# Fitting a minibinder to a Bacteroides LytTR-type protein

The surface that this binder covered was a patchwork of loops, short helical stretches and strand, offering acidic side chains, exposed backbone and nonpolar patches. It belonged to an HTH LytTR-type domain-containing protein from Bacteroides.

The target sequence was: MNNQNINIEHCDQTQITQNQESIFLYTTITGSLQLIHLEEIGYFRYNSKSKLWEAMLSNKHTLILKRNTNSQKILSLHPYLLQISQSYIINISYLASIEDNNCVLLPPFNDAELLQVSKSFMKKLKEKYPCL

The starting minibinder, 84 residues long, was: QSEEGLSPEERKKKRRQERMLRNYAKNWRFQLKNLHIFPESFLRRKIKRGERELAKMIGEGRARRIAEEYRRALNEALRKARQQ

Computed backbone of the complex, before any changes:
């Protein structure tokens, strides 16, 4: 499995999802909801030093999320959000493939940090999307 | 596509461009097969963004041709979905 080029192709056959283009994020700066267009978010990462989740935006800015934001809350915001490890949640609309356990994203996220899928999440992905 | 006469740097650039084009095609095909997930307005904005990003690598003319191909495919997929 280790060197597979995995495409996300027609794997969510049971889900009729609302066509929501925007999500709301709680941020640390204001403590309020902030409306963000889904297309502006490439992925979320957990910053182990600050112990906060961060949204990585297409304009190279980082949106720091409210304390108490956990991965389950992030995943519940939109069905395009897919957890690939304890520290990373990606927007599948930018996913091109998974190569050598690393997610390959489209610009502007093509130079993103190493987006490695952990072994436990790879197993879950294959069970949920067996067409991979 | 010939690599004859290309420097090592030019060959790397050409291969990076080809990989990027393949990555857009993979992502685009997935989304077009799943119109029940990806709304039309989102896809049209994504094609426009992709055109801008590709133009930085392969020039505006080629990027526009590729984006127009995607738009035609989207229009056809939507037409077929409405006939169902």
């Amino acid at each position: 499995m280790n060197n597979q080029n995995i495409n996300i192709e027609h794997c969510d056959q049971t889900q009729i999802t609302q066509n929501q283009e925007s999500i709301f994020l709680y941020t640390t700066i204001t403590g309020s909801l902030q409306l963000i267009h889904l297309e502006e978010i490439g992925y979320f990462r957990y910053n182990s030093k600050s112990k906060l989740w961060e949204a990585m935006l297409s304009n190279k800015h980082t949106l720091i999320l409210k304390r108490n934001t956990n991965s389950q809350k992030i995943l519940s915001l939109h069905p395009y959000l897919l957890q690939i490890s304890q520290s990373y949640i990606i927007n599948i609309s930018y996913l091109a493939s998974i190569e050598d356990n690393n997610c390959v994203l489209l610009p502007p996220f093509n130079d993103a940090e190493l987006l490695q899928v952990s072994k436990s999440f790879m197993k879950k992905l294959k069970e949920k999307y067996p067409c991979l | 596509q010939s690599e004859e006469g290309l420097s090592p740097e030019e060959r790397k650039k050409k291969r990076r461009q080809e990989r990027m084009l393949r990555n857009y095609a993979k992502n685009w095909r997935f989304q077009l097969k799943n119109l029940h997930i990806f709304p039309e307005s989102f896809l049209r904005r994504k094609i426009k963004r992709g055109e801008r990003e590709l133009a930085k690598m392969i020039g505006e003319g080629r990027a526009r041709r590729i984006a127009e191909e995607y738009r035609r495919a989207l229009n056809e997929a939507l037409r077929k979905a409405r006939q169902q």

Every structure and outcome here came from computation, and none was measured in an experiment.

At the start, the binder's first helix lay across target Ser93, Ala96, Leu106 and Pro107. A short loop turned over target Tyr80, and the second helix ran back past target Glu21 and Glu39. Each trial mutated the best design so far and was compared with it.

## Along the two helices

The first trial changed binder Phe30 to Asp, at a position in the first helix that had no steady contact with the target. The predicted effect on binding was unfavorable, and the mutation was dropped. The variant could not be placed on the target with confidence, so contacts offered no explanation, although aspartate is generally poor at supporting a helix.

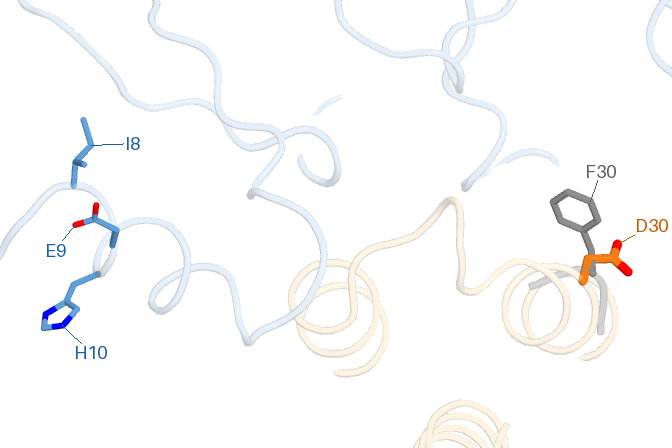
Binder Phe30 to Asp is shown with the old side chain in gray, the new one in orange, and target Ile8, Glu9 and His10 in blue. Only one of the repeated predictions is pictured each time, with dashes for its possible hydrogen bonds; the discussion ignores those that don't recur across predictions.

Next came Ser41 to Ala in the binder's second helix, where the serine only grazed target Glu21. The mutation made predicted binding no different and was not kept. Alanine found no lasting contact, which suggested that the hydroxyl contributed little in this design.

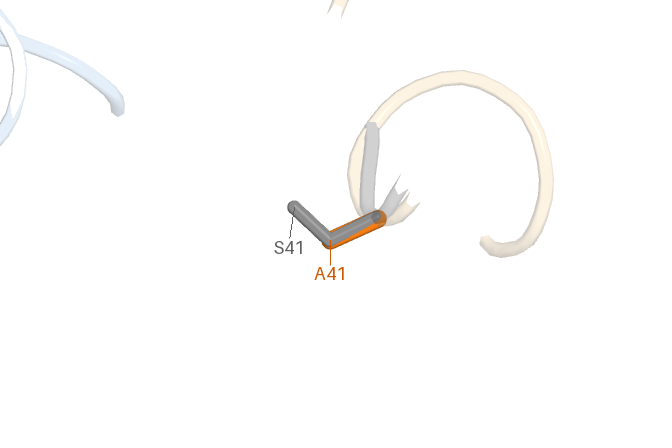
Binder Ser41 to Ala is shown with the old binder laid onto the new pose and no target residue near enough to draw.

The third trial paired binder Tyr24 to Met with Glu53 to Asp. The tyrosine, in the first helix, lay against target Leu106 and Pro107, and the glutamate met that same proline from the second helix. Together the mutations weakened predicted binding, and both were dropped. No reliable pose emerged. Aromatic rings sit well against proline, so losing the tyrosine was a plausible cause, but the two effects could not be separated.

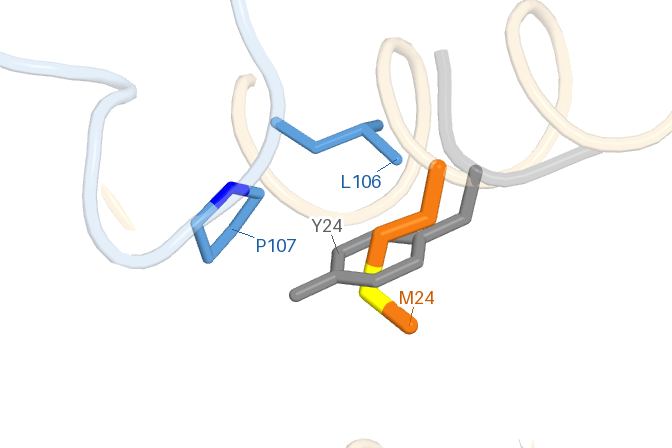
Binder Tyr24 to Met is shown beside target Leu106 and Pro107.

Another pair followed, binder Arg16 to Ala and Glu53 to Gln. The arginine, in the first helix, brushed target Asn110 and Asp111, while the glutamate rested on target Pro107. Binding was expected to be neither stronger nor weaker, so the starting design stayed. Alanine had no steady partner and glutamine just reached the proline. Apparently neither charge was essential.

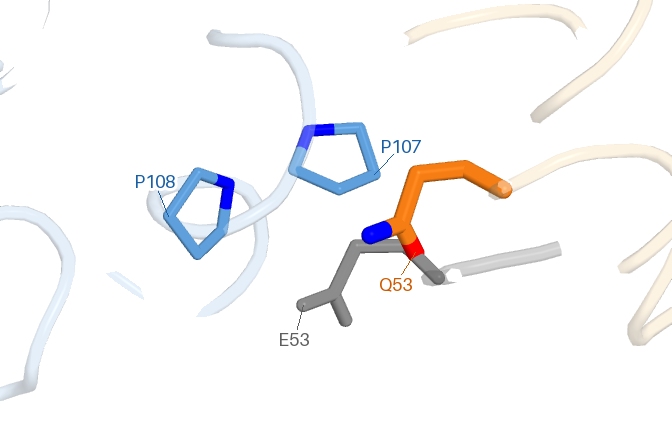
Binder Glu53 to Gln is shown near target Pro107 and Pro108.

At the end of the binder's first helix came Ile37 to Trp. The isoleucine leaned on target Tyr80 and hydrogen-bonded to it through its own backbone. The computed effect on binding was unfavorable, and isoleucine remained. The variant had no dependable placement, perhaps because the bulky indole was hard to accommodate beside the turn.

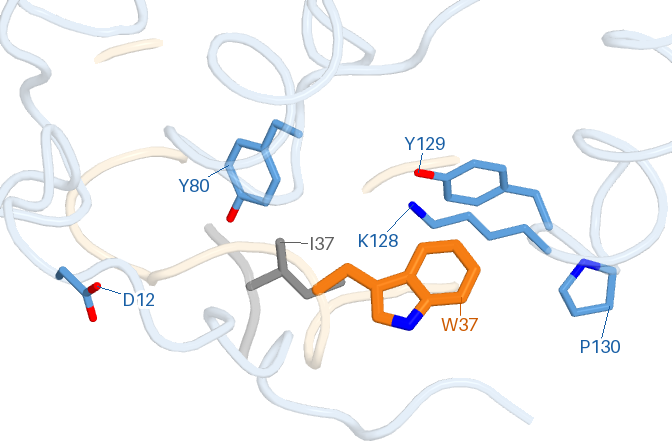
Binder Ile37 to Trp is shown with target Asp12, Tyr80, Lys128, Tyr129 and Pro130.

The sixth trial combined binder His36 to Ser with Lys46 to Met. The histidine, in the first helix, had no stable target contact. The lysine, in the second, lay on target Ser93 and hydrogen-bonded to its backbone. The pair made predicted binding stronger, and both were carried forward. Ser36 still had no steady partner, but Met46 settled against target Tyr94, and binder Arg49 gained packing and a hydrogen bond with that tyrosine. An uncharged, flexible side chain may have suited the aromatic neighbor, though neither mutation was tested alone.

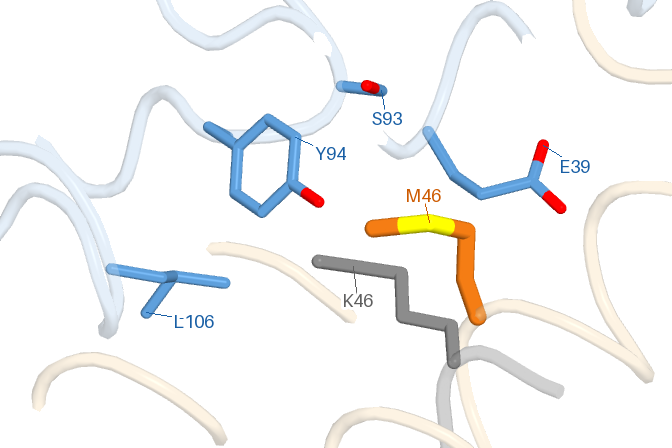
Binder Lys46 to Met is shown among target Glu39, Ser93, Tyr94 and Leu106.

In this new best design so far, binder Phe30 rested against target Tyr129, and the next mutation was Phe30 to Val. It greatly weakened predicted binding and was discarded. No trustworthy pose was found. Valine, short and branched close to the backbone, probably could not match the ring's reach and may also have supported the helix less well.

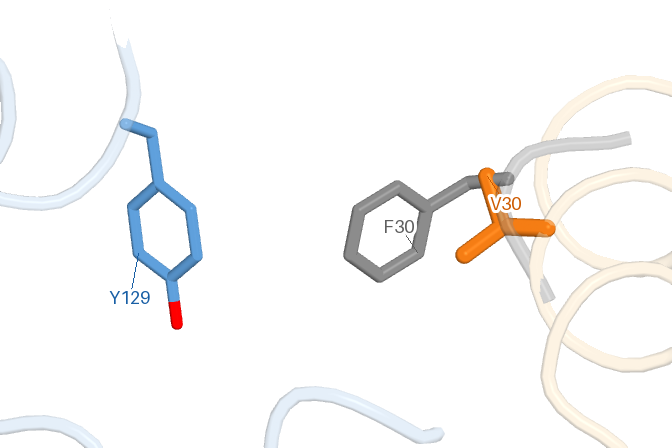
Binder Phe30 to Val is shown next to target Tyr129.

## The loop between the helices

That brings us to the binder's loop and Pro39 to Ser. The proline made only glancing contact with target Gln20, Glu21 and Tyr80. There was reason to expect much stronger binding from this mutation, and it joined the best design so far. Serine hydrogen-bonded to target Glu21, and its backbone bonded to target Tyr80. Proline has neither a hydroxyl nor a backbone NH to donate, so the likely gain was a loop that could engage polar groups already within reach.

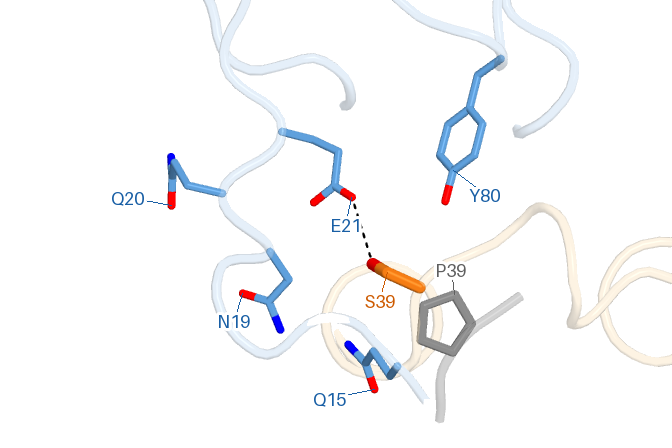
Binder Pro39 to Ser is shown with target Gln15, Asn19, Gln20, Glu21 and Tyr80.

The ninth trial changed binder Ser39 to Pro along with Ser41 to Arg. Ser39 held the bonds just described, while Ser41 had no regular partner. The predicted effect on binding was strongly unfavorable, and both serines stayed. Proline only skimmed target Tyr80, arginine scarcely met target Glu21, and binder Phe42 lost its packing on that glutamate. Given the previous trial, restoring proline was probably enough to explain the loss, and the arginine formed no salt bridge to offset it.

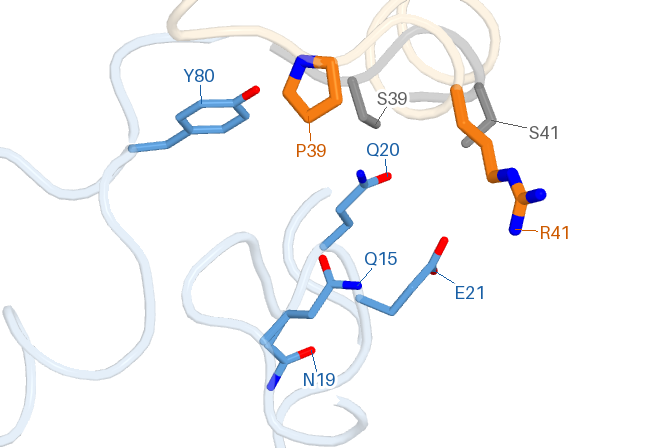
Binder Ser39 to Pro and Ser41 to Arg are shown with target Gln15, Asn19, Gln20, Glu21 and Tyr80.

## Around target Ser93 and the neighboring strand

Back in the binder's first helix, the next mutation was Gln31 to Ile. The glutamine hydrogen-bonded to the backbone of target Ser93. The mutation made computed binding stronger and was kept. Isoleucine itself hardly touched that serine, but binder Lys26 now met target Ala96, and binder Phe30 and Lys33 reached target Cys131. Meanwhile binder Met20 lost target Asn110, and binder Ile37 lost its backbone bond to target Tyr80. The benefit therefore seemed indirect, perhaps a resettling of the helix that was worth more than the bonds given up.

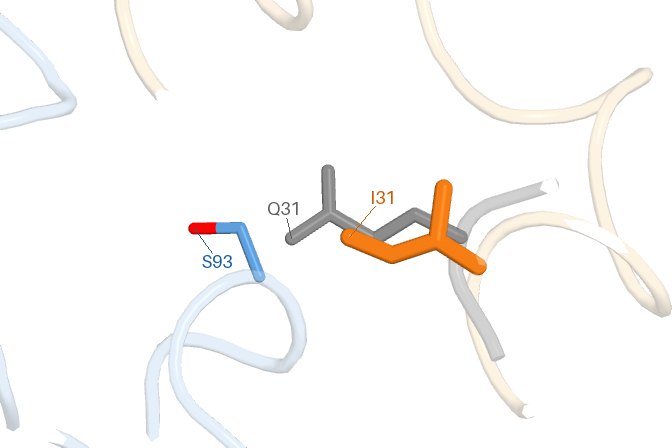
Binder Gln31 to Ile is shown beside target Ser93.

One helical turn away came binder Asn27 to Leu. The asparagine hydrogen-bonded to the backbone of target Ser93 and Leu95 and sat against target Ala96 and Leu106. The mutation sharply weakened predicted binding, so asparagine remained. The complex could no longer be modelled with confidence. Leucine is similar in size but lacks the amide, and it probably left those backbone groups covered without a partner.

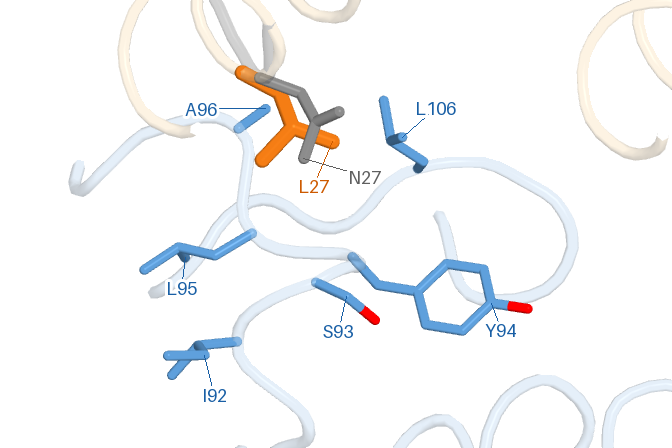
Binder Asn27 to Leu, laid onto the earlier design's pose, is shown with target Ile92 through Ala96 and Leu106.

The twelfth trial changed the neighboring binder residue, Lys26 to Arg. The lysine lay along target Ala96 and formed a salt bridge with target Glu99. There was reason to expect about the same binding, and lysine was retained. Arginine reproduced both contacts, so either long, positive side chain appeared to serve.

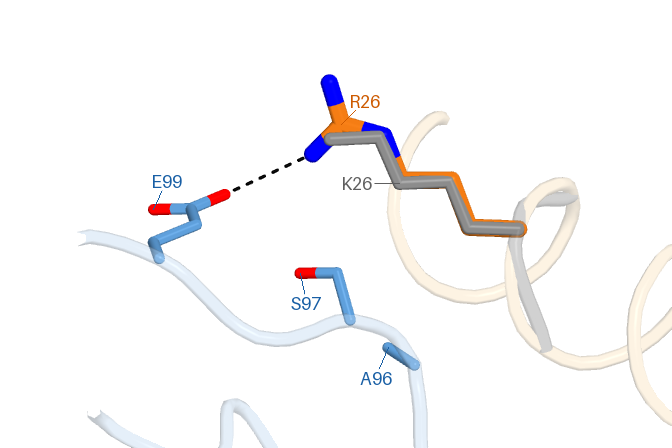
Binder Lys26 to Arg is shown with target Ala96, Ser97 and Glu99.

Binder Lys26 to Leu then came together with Arg45 to His. The lysine held the contacts we just saw, and the arginine, in the second helix, formed salt bridges with target Glu21 and Glu39. The modelled effect on binding was very unfavorable, and neither mutation was kept. Leucine merely brushed target Ala96 and Ser97, while histidine touched and hydrogen-bonded to target Glu39. The pose shifted, separating binder Phe30, Asn34 and Arg49 from target Cys131, Tyr129 and Glu39, respectively. Losing salt bridges on both helices was the likely cause, with each mutation's share unknown.

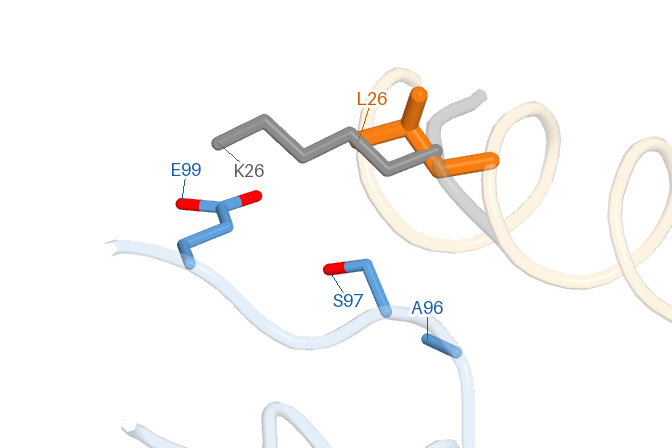
Binder Lys26 to Leu is shown with target Ala96, Ser97 and Glu99.

## Facing the loops at target Pro107 and Ser58

Earlier in the first helix, binder Met20 rested on target Pro107, and the next trial changed Met20 to Gln. This left predicted binding about the same and was not carried forward. Glutamine kept the proline contact and added target Asn110, while binder Glu53 gained target Pro108. These extra contacts were perhaps too peripheral to matter.

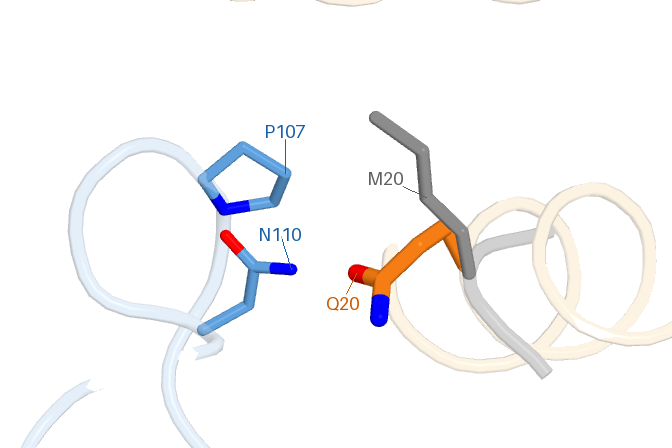
Binder Met20 to Gln is shown near target Pro107 and Asn110.

In the binder's second helix came Arg49 to Asn. By now the arginine lay against target Glu39 and hydrogen-bonded to target Ser58. The mutation had no clear effect on predicted binding, so arginine stayed. The shorter asparagine hardly reached the glutamate, but binder Phe42 gained a backbone hydrogen bond to target Glu21, and binder Glu53 met target Pro108. Either those gains compensated, or the arginine had contributed little.

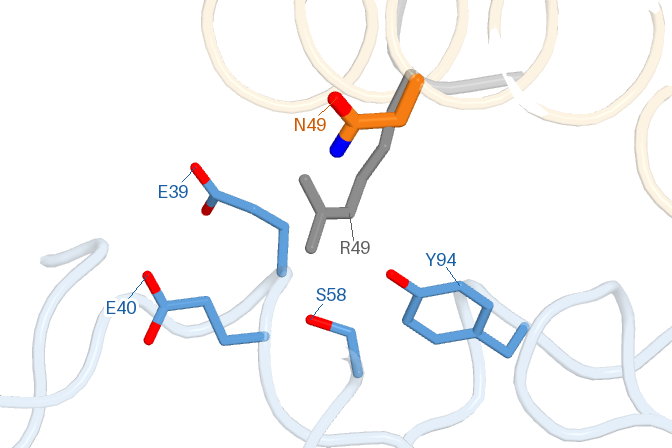
Binder Arg49 to Asn is shown with target Glu39, Glu40, Ser58 and Tyr94.

## The aromatic contacts

The sixteenth trial combined binder Tyr24 to Leu with Phe30 to Leu. The tyrosine still covered target Leu106 and Pro107, and the phenylalanine now nestled among target Ile92, Tyr129, Cys131 and Leu132. Binding was expected to be far weaker, and the pair was discarded. No convincing pose remained. Leucine is nonpolar but lacks a broad, flat face, so shape probably mattered at one or both positions.

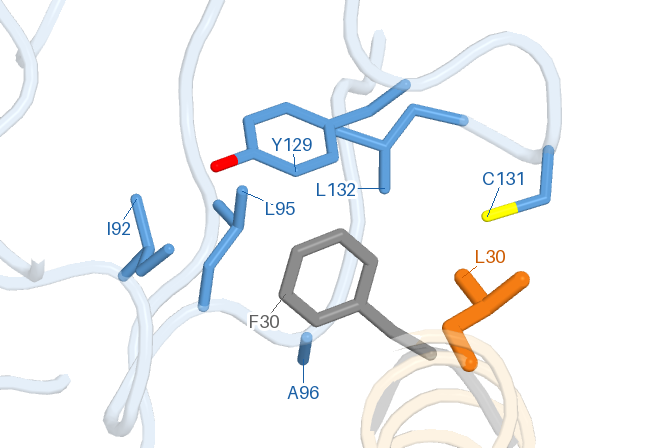
Binder Phe30 to Leu, laid onto the earlier design's pose, is shown with target Ile92, Leu95, Ala96, Tyr129, Cys131 and Leu132.

In the binder's loop came Phe38 to Tyr, where the original ring touched target Tyr80, Ile92 and Ser93. The predicted effect on binding was unfavorable, and phenylalanine stayed. Tyrosine kept target Tyr80 and Ser93 but lost Ile92. Binder Lys26 and Asn27 came away from target Ala96, and binder Lys33 from target Cys131, despite gains elsewhere that included the backbone bond from binder Ile37 to target Tyr80. Making room for the hydroxyl may have displaced the first helix.

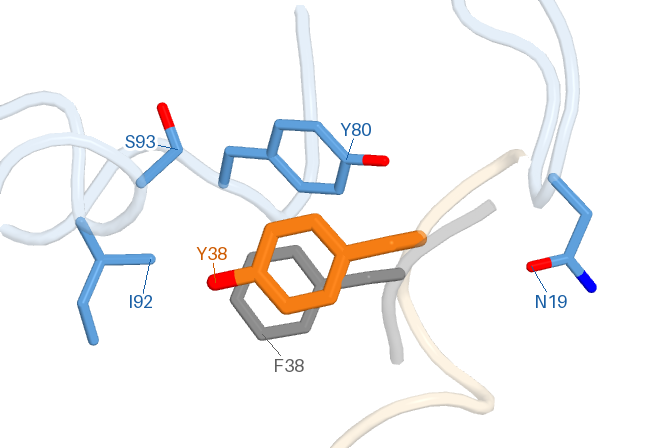
Binder Phe38 to Tyr is shown with target Asn19, Tyr80, Ile92 and Ser93.

Binder Phe30 to Tyr added the same hydroxyl to the ring lying among target Ile92, Tyr129, Cys131 and Leu132. It made predicted binding much weaker and was not kept. Tyrosine retained only a faint touch on target Ile92, and the same first-helix contacts with target Ala96 and Cys131 disappeared. This largely nonpolar patch probably had neither room nor a partner for the hydroxyl.

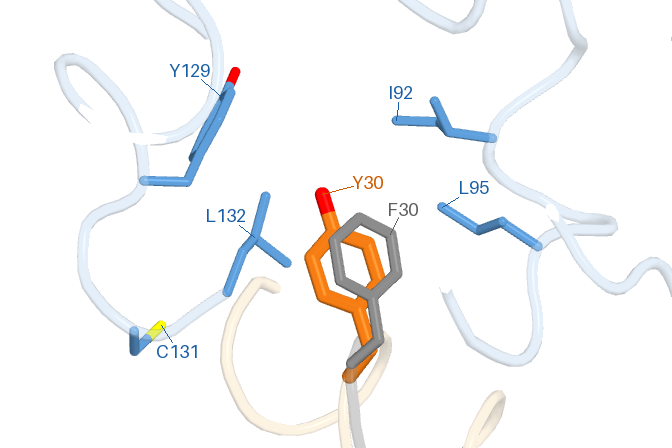
Binder Phe30 to Tyr is shown with target Ile92, Leu95, Tyr129, Cys131 and Leu132.

## The interface as a whole

The best design overall came from the tenth trial and carried Gln31 to Ile, His36 to Ser, Pro39 to Ser and Lys46 to Met. It was predicted to bind far better than the start, with a confidently modelled interface.

Its sequence was: QSEEGLSPEERKKKRRQERMLRNYAKNWRFILKNLSIFSESFLRRMIKRGERELAKMIGEGRARRIAEEYRRALNEALRKARQQ

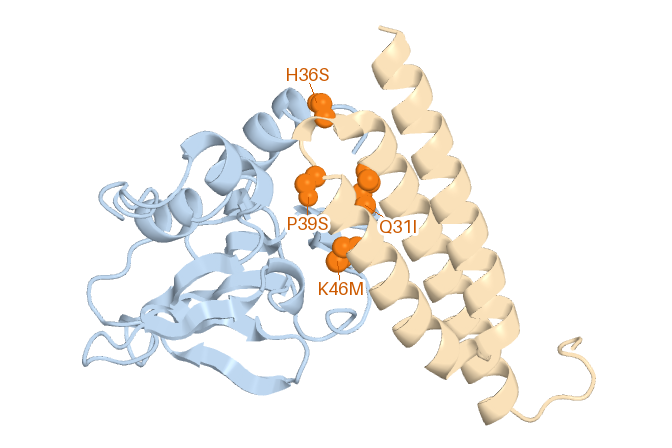
The whole final complex is shown with the target in pale blue, the binder in pale orange, and the side chains that differ from the start as orange spheres.

So what did this target want? Along the binder's first helix, the predictions favored the amide of Asn27 against the backbone of target Ser93 and Leu95, and Phe30 against the patch around target Ile92 and Tyr129. They preferred isoleucine to glutamine at binder position 31, even at the cost of a hydrogen bond. In the binder's loop, they favored Phe38 for packing and the small hydrogen-bond donor Ser39 facing target Glu21 and Tyr80.

Other preferences rested on paired mutations and were less certain: an aromatic ring at binder position 24 over target Pro107, methionine at binder position 46 beside target Tyr94, and long, positive side chains at binder positions 26 and 45 opposite the target's glutamates. Binder positions 16, 20, 41, 49 and 53 each tolerated a substitution without predicted gain.

The predictions argued against proline at binder position 39, tryptophan at 37, leucine at 27, smaller or charged residues at 30, and an added hydroxyl on Phe30 or Phe38. Overall, they favored closely fitting rings on the target's nonpolar patches, with hydrogen-bond donors and positive charges where its backbone and acidic side chains could meet them.